Mutating a minibinder against an actinomycete methyltransferase domain protein

The target is a methyltransferase domain-containing protein from Actinomycetes, and the binder is a helical miniprotein of 68 residues.

Target sequence: MAESDEQYDALGAVYERAKHIPTGLAERATLLSAVGDLRGKSVLDVACGTGFYARLFHDLGATKVVGVDSAGEMIGYARYVEGREPRGIGYEQHDATTLPVLGEFDVVTAVWLLGYADDEAALDAMVGNLVANLAPGGRLVVLVPNPEPDWDLYAQYGRYGYRITPTGPMNLKQPVVVHVLGDPPFDFDSFYWERGAFEGALTRAGLQDVTRQPVVTPDDDESWDALRRCPSFGVFTAVRDSA

Starting binder: SRKIDEFAERYGEEDADVAERVFERLAERRREKGLDDEAILGYLWARFGDLEVADILLDVFKEYERER

The site combines helical residues between K19 and R28 of the target with its loop segments G158 to G161 and L181 to G182, plus the stretch from P218 to W224. All structures and binding effects here are computed, and none has been measured.

The starting binder has no reliably modelled position on the target, and it serves as the first running best. Each mutant is made from the running best and compared with it. Mutated positions always belong to the binder.

1. R to M at position 29 with A to W at position 46 gives weaker predicted binding. Neither the start nor this mutant docks convincingly, so contacts cannot explain the difference.

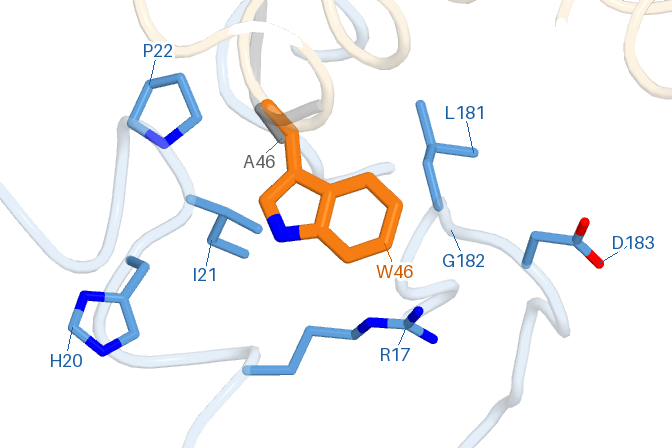
A to W at position 46 near target H20, I21, P22 and L181, with the old binder overlaid on the new pose; old side chains are gray, new ones orange and target residues blue. Here and below, any dashes link polar atoms that lie close in one sampled model; the text counts only contacts that most of the models share.

2. With A to Y at position 46 and G to P at position 49, predicted binding is weaker. Proline restricts the backbone of the loop after helix 3, but without a dependable pose the cause stays unknown.

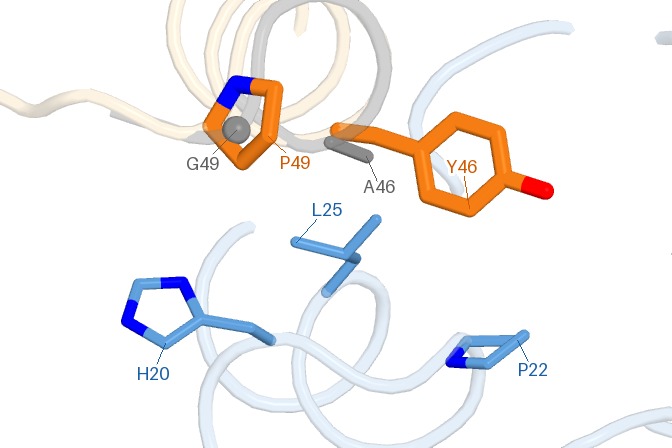
A to Y at position 46 and G to P at position 49 near target H20, P22 and L25, with the old binder overlaid on the new pose.

3. A to D at position 39 and L to E at position 41, both in helix 3, make predicted binding much stronger. A well-defined complex appears. Binder D39 hydrogen-bonds to target H20, rests against L25 and forms a salt bridge with R28, whereas binder E41 makes no lasting contact. A carboxylate suits the neighbouring histidine and arginine, though E41 could also help indirectly. This pair becomes the running best.

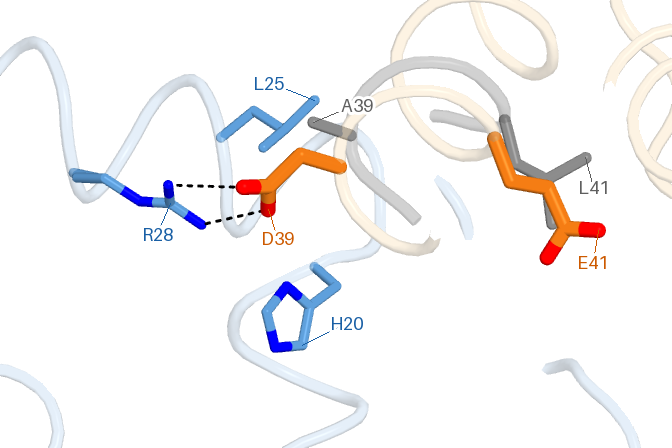
A to D at position 39 and L to E at position 41, with target H20, L25 and R28.

4. For A to S at position 46 plus G to Y at position 49, predicted binding is much weaker. Binder A46 sits against target P22, Y160 and W224, with a backbone hydrogen bond to R159. Serine keeps only P22 and W224, and a hydroxyl may fit poorly among these rings. Tyrosine in the binder's loop leans on target R159 and S223, where glycine only grazes R159, but the added contact does not rescue the pair.

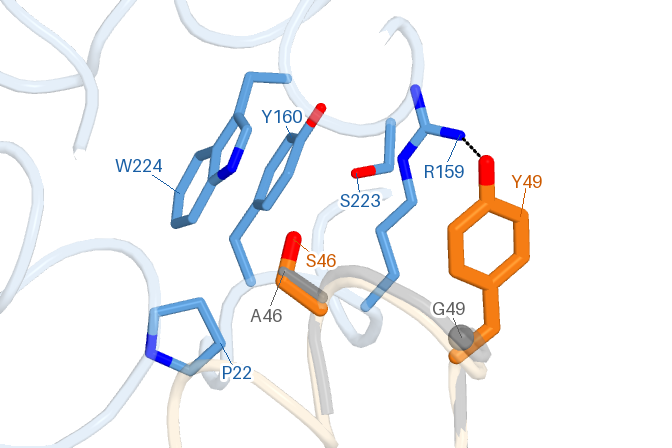
A to S at position 46 and G to Y at position 49, with target P22, R159, Y160, S223 and W224.

5. Combining D to A at position 39 with L to F at position 58 leaves predicted binding much weaker, and the docking becomes uncertain. Alanine cannot reproduce the aspartate's bonds to target H20 and R28. That loss is the likely cause, although binder L58, away from the interface in helix 4, might matter to the fold.

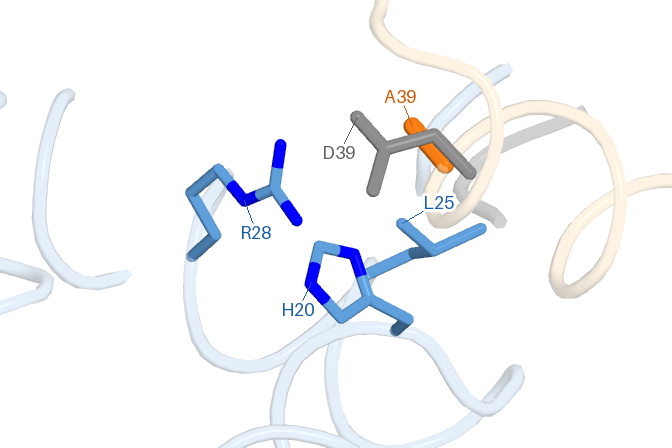
D to A at position 39, overlaid on the earlier pose, with target H20, L25 and R28.

6. Next come G to V at position 42 and G to Q at position 49, and predicted binding is much weaker. No reliable pose remains. Binder G42 skims target H20, P22 and L25, so a branched side chain may crowd that surface. The loop may also miss the flexibility of G49.

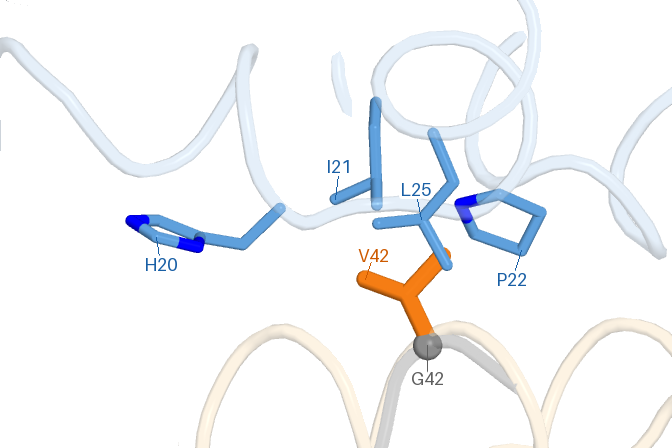
G to V at position 42, overlaid on the earlier pose, with target H20, I21, P22 and L25.

7. F to S at position 48 and L to I at position 51 leave predicted binding about the same. Serine brushes target R159 just as phenylalanine does, and isoleucine gives up only a faint contact with G182. The aromatic ring seems to add little. The running best is unchanged.

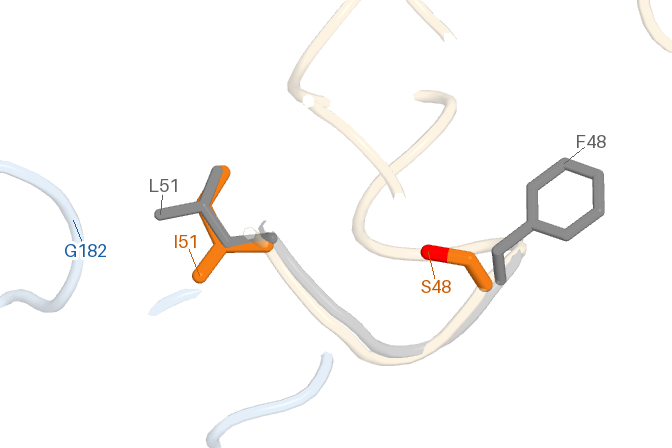
F to S at position 48 and L to I at position 51, with target G182.

8. When K to A at position 3 accompanies W to Y at position 45, predicted binding is much weaker. The complex is no longer well defined. Binder K3, in helix 1, has no regular target partner. Binder W45, however, nestles among target I21, P22, R159, G161 and L181 and hydrogen-bonds to the backbone of G158. Tyrosine's smaller ring and differently placed donor probably cannot do both jobs.

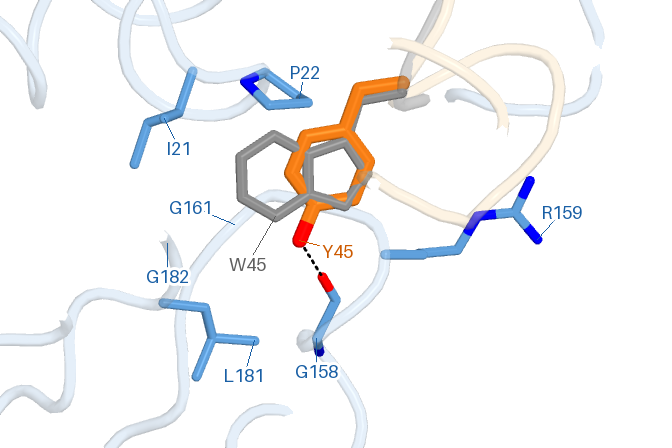
W to Y at position 45, with target I21, P22, G158, R159, G161 and L181.

9. After F to V at position 48 and L to I at position 51, predicted binding is essentially unchanged. Valine also just grazes target R159, and the light G182 contact again disappears. Binder R47 gains a backbone hydrogen bond to target R159 without evident benefit, and the mutant is not kept.

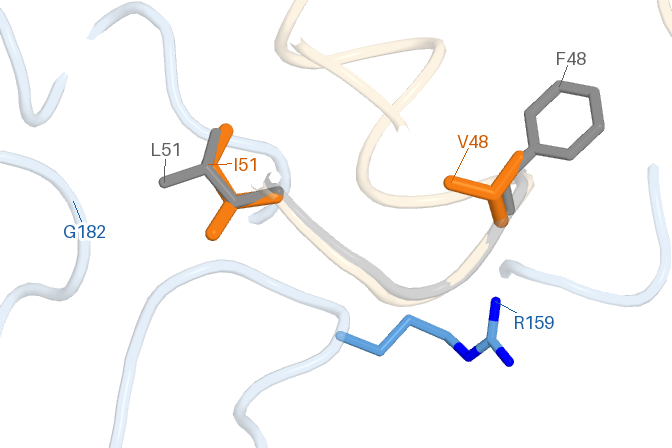
F to V at position 48 and L to I at position 51, with target R159 and G182.

10. E to S at position 38 together with W to G at position 45 yields much weaker predicted binding and no trustworthy pose. Binder E38 lies against target H20 and hydrogen-bonds to it, which the shorter serine may not manage. Glycine removes the entire tryptophan ring. With mutant 8, this points to W45 as an anchor, though neither changes it alone.

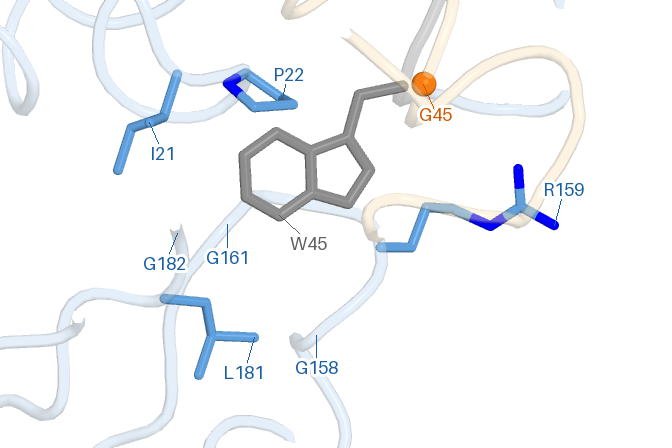
W to G at position 45, overlaid on the earlier pose, with target I21, P22, G158, R159, G161 and L181.

11. The pair R to K at position 25 and R to K at position 47 produces stronger predicted binding. Binder K47 keeps arginine's salt bridge with target D221 and now packs against that residue too. In helix 2, position 25 loses its slight contact with target D219, while binder R29 forms a salt bridge there. The charges seem better arranged along this acidic loop, and both lysines enter the running best.

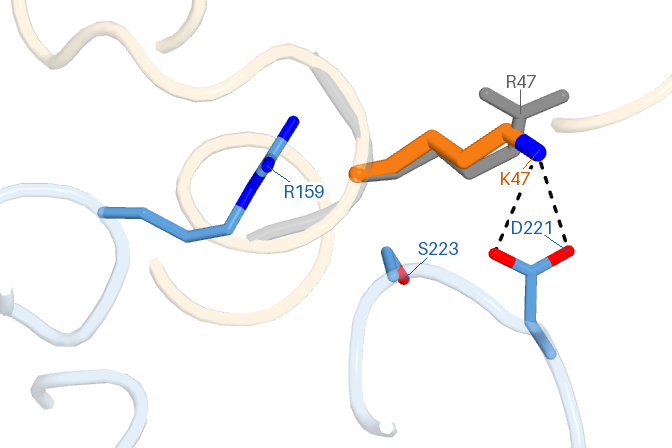
R to K at position 47, with target R159, D221 and S223.

12. With R to M at position 29 and D to S at position 36, predicted binding is stronger. Methionine trades arginine's packing and salt bridge at target D219 for nonpolar contact with P218. Binder K25 takes over the bridge, and binder Y43 gains packing against target W224. Loop position 36 only brushes target H20 either way. The gain plausibly comes from adding packing while keeping a charge pair. M29 also appears in mutant 1, so its value may depend on context. Both mutations are carried forward.

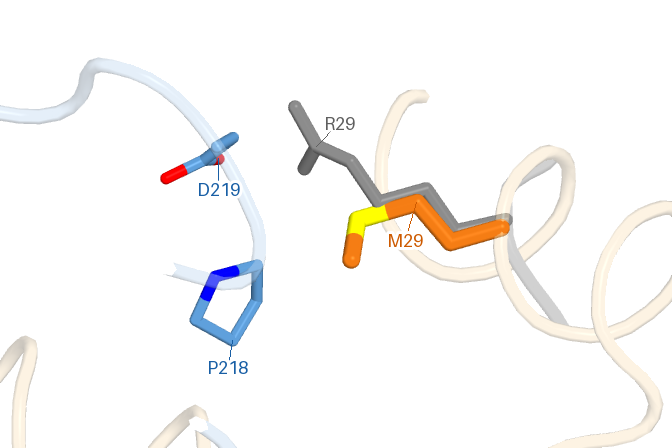
R to M at position 29, with target P218 and D219.

13. G to R at position 42 and K to R at position 47 result in much weaker predicted binding, with no dependable docking. Arginine at 47 bridges to target D221 in earlier designs, so suspicion falls on position 42. There it puts a long, positive side chain where glycine lies close to target H20, P22 and L25.

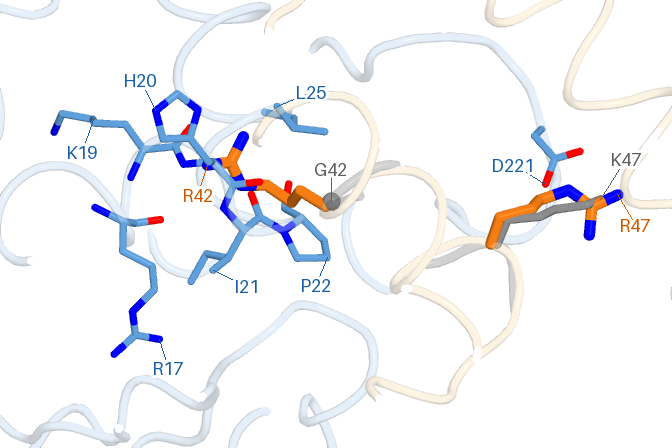
G to R at position 42 and K to R at position 47, overlaid on the earlier pose, with target H20, P22, L25 and D221.

14. For L to Q at position 35 with K to N at position 47, predicted binding is much weaker. Neutral asparagine loses the salt bridge and only grazes target R159, D221 and S223, while binder A46 slips off target Y160. Loop position 35 sheds just a faint contact with target R28, so the missing charge is the likelier cause.

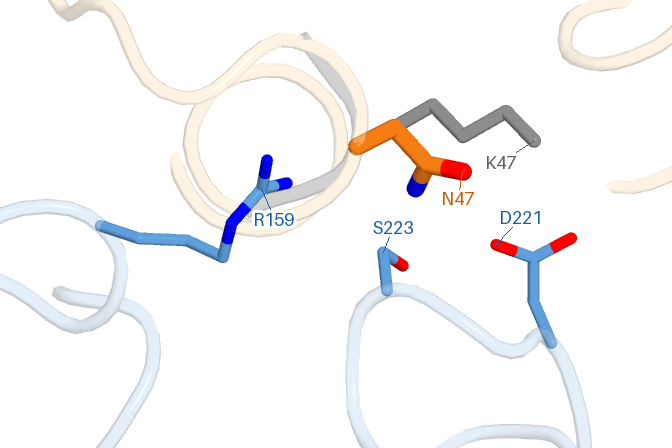
K to N at position 47, with target R159, D221 and S223.

15. Pairing Y to Q at position 43 with K to I at position 47 makes predicted binding much weaker and the pose unreliable. Binder Y43 packs against target P218, D219 and W224 and hydrogen-bonds to D219. Glutamine lacks its broad ring, and isoleucine cannot pair with the charge of target D221. Either loss could be responsible.

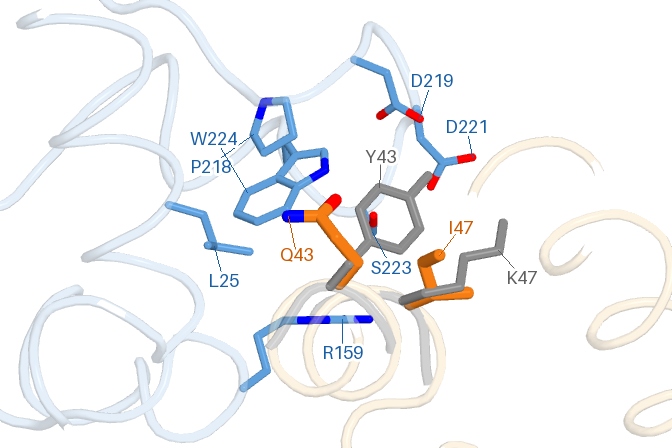
Y to Q at position 43 and K to I at position 47, overlaid on the earlier pose, with target P218, D219, D221 and W224.

16. With D to G at position 39 and Y to S at position 43, predicted binding is much weaker. The binder still docks, but glycine merely skims target H20 and L25, and serine only brushes L25. The R28 salt bridge and all of tyrosine's contacts are gone, apparently because neither replacement can reach those partners.

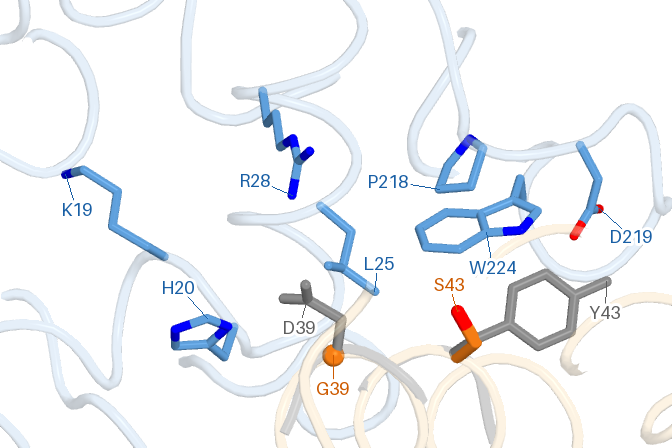
D to G at position 39 and Y to S at position 43, with target H20, L25, R28, D219 and W224.

17. K to F at position 33 plus G to N at position 42 gives weaker predicted binding. Phenylalanine drops lysine's light contact with target P218. Asparagine hydrogen-bonds to the backbone of target H20 and packs on I21, P22 and L25. Yet binder D39 loses its hydrogen bond to H20, and binder A46 loses contact with P22. Filling this gap may push the neighbours out of place.

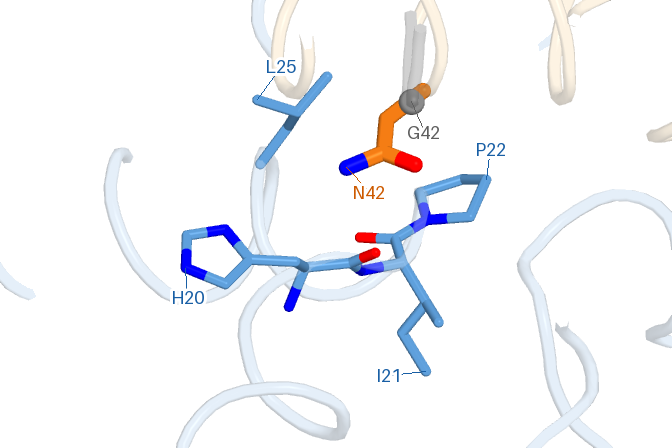
G to N at position 42, with target H20, I21, P22 and L25.

The best design overall is mutant 12, with a confidently modelled interface and much stronger predicted binding than the start. It carries K25, M29, S36, D39, E41 and K47.

Final binder: SRKIDEFAERYGEEDADVAERVFEKLAEMRREKGLSDEDIEGYLWAKFGDLEVADILLDVFKEYERER

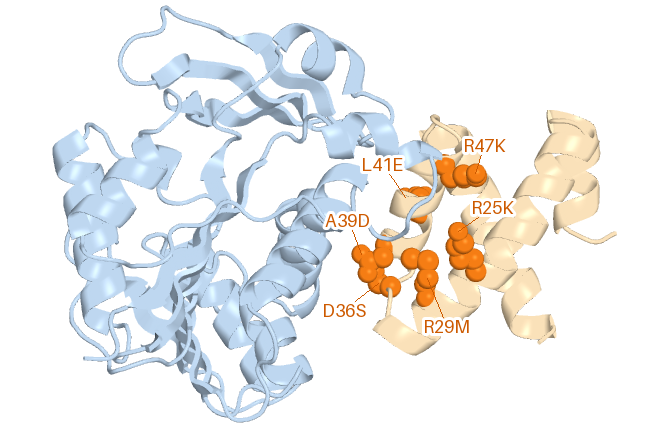
The final complex, with the target pale blue, the binder pale orange and side chains that differ from the start as orange spheres.

For this target, the predictions favor an interface carried by binder helix 3, with the caveat that every mutation comes in a pair. Position 45 suits a tryptophan between target I21, P22 and L181, and position 43 a tyrosine against P218, D219 and W224. Position 46 suits a small nonpolar alanine beside target P22, Y160 and W224.

Around this core, the favored charges complement the target's: binder D39 faces H20 and R28, binder K47 faces D221, and binder K25 faces D219. Binder E38, M29 and L51 add packing on target H20, P218 and G182, respectively. Positions 48 and 51 tolerate the substitutions tried.

The predictions argue against replacing the glycines at 42 and 49, shrinking the aromatics at 43 and 45, or neutralizing 39 or 47. Extra contacts are no guarantee of improvement, especially when they displace existing ones.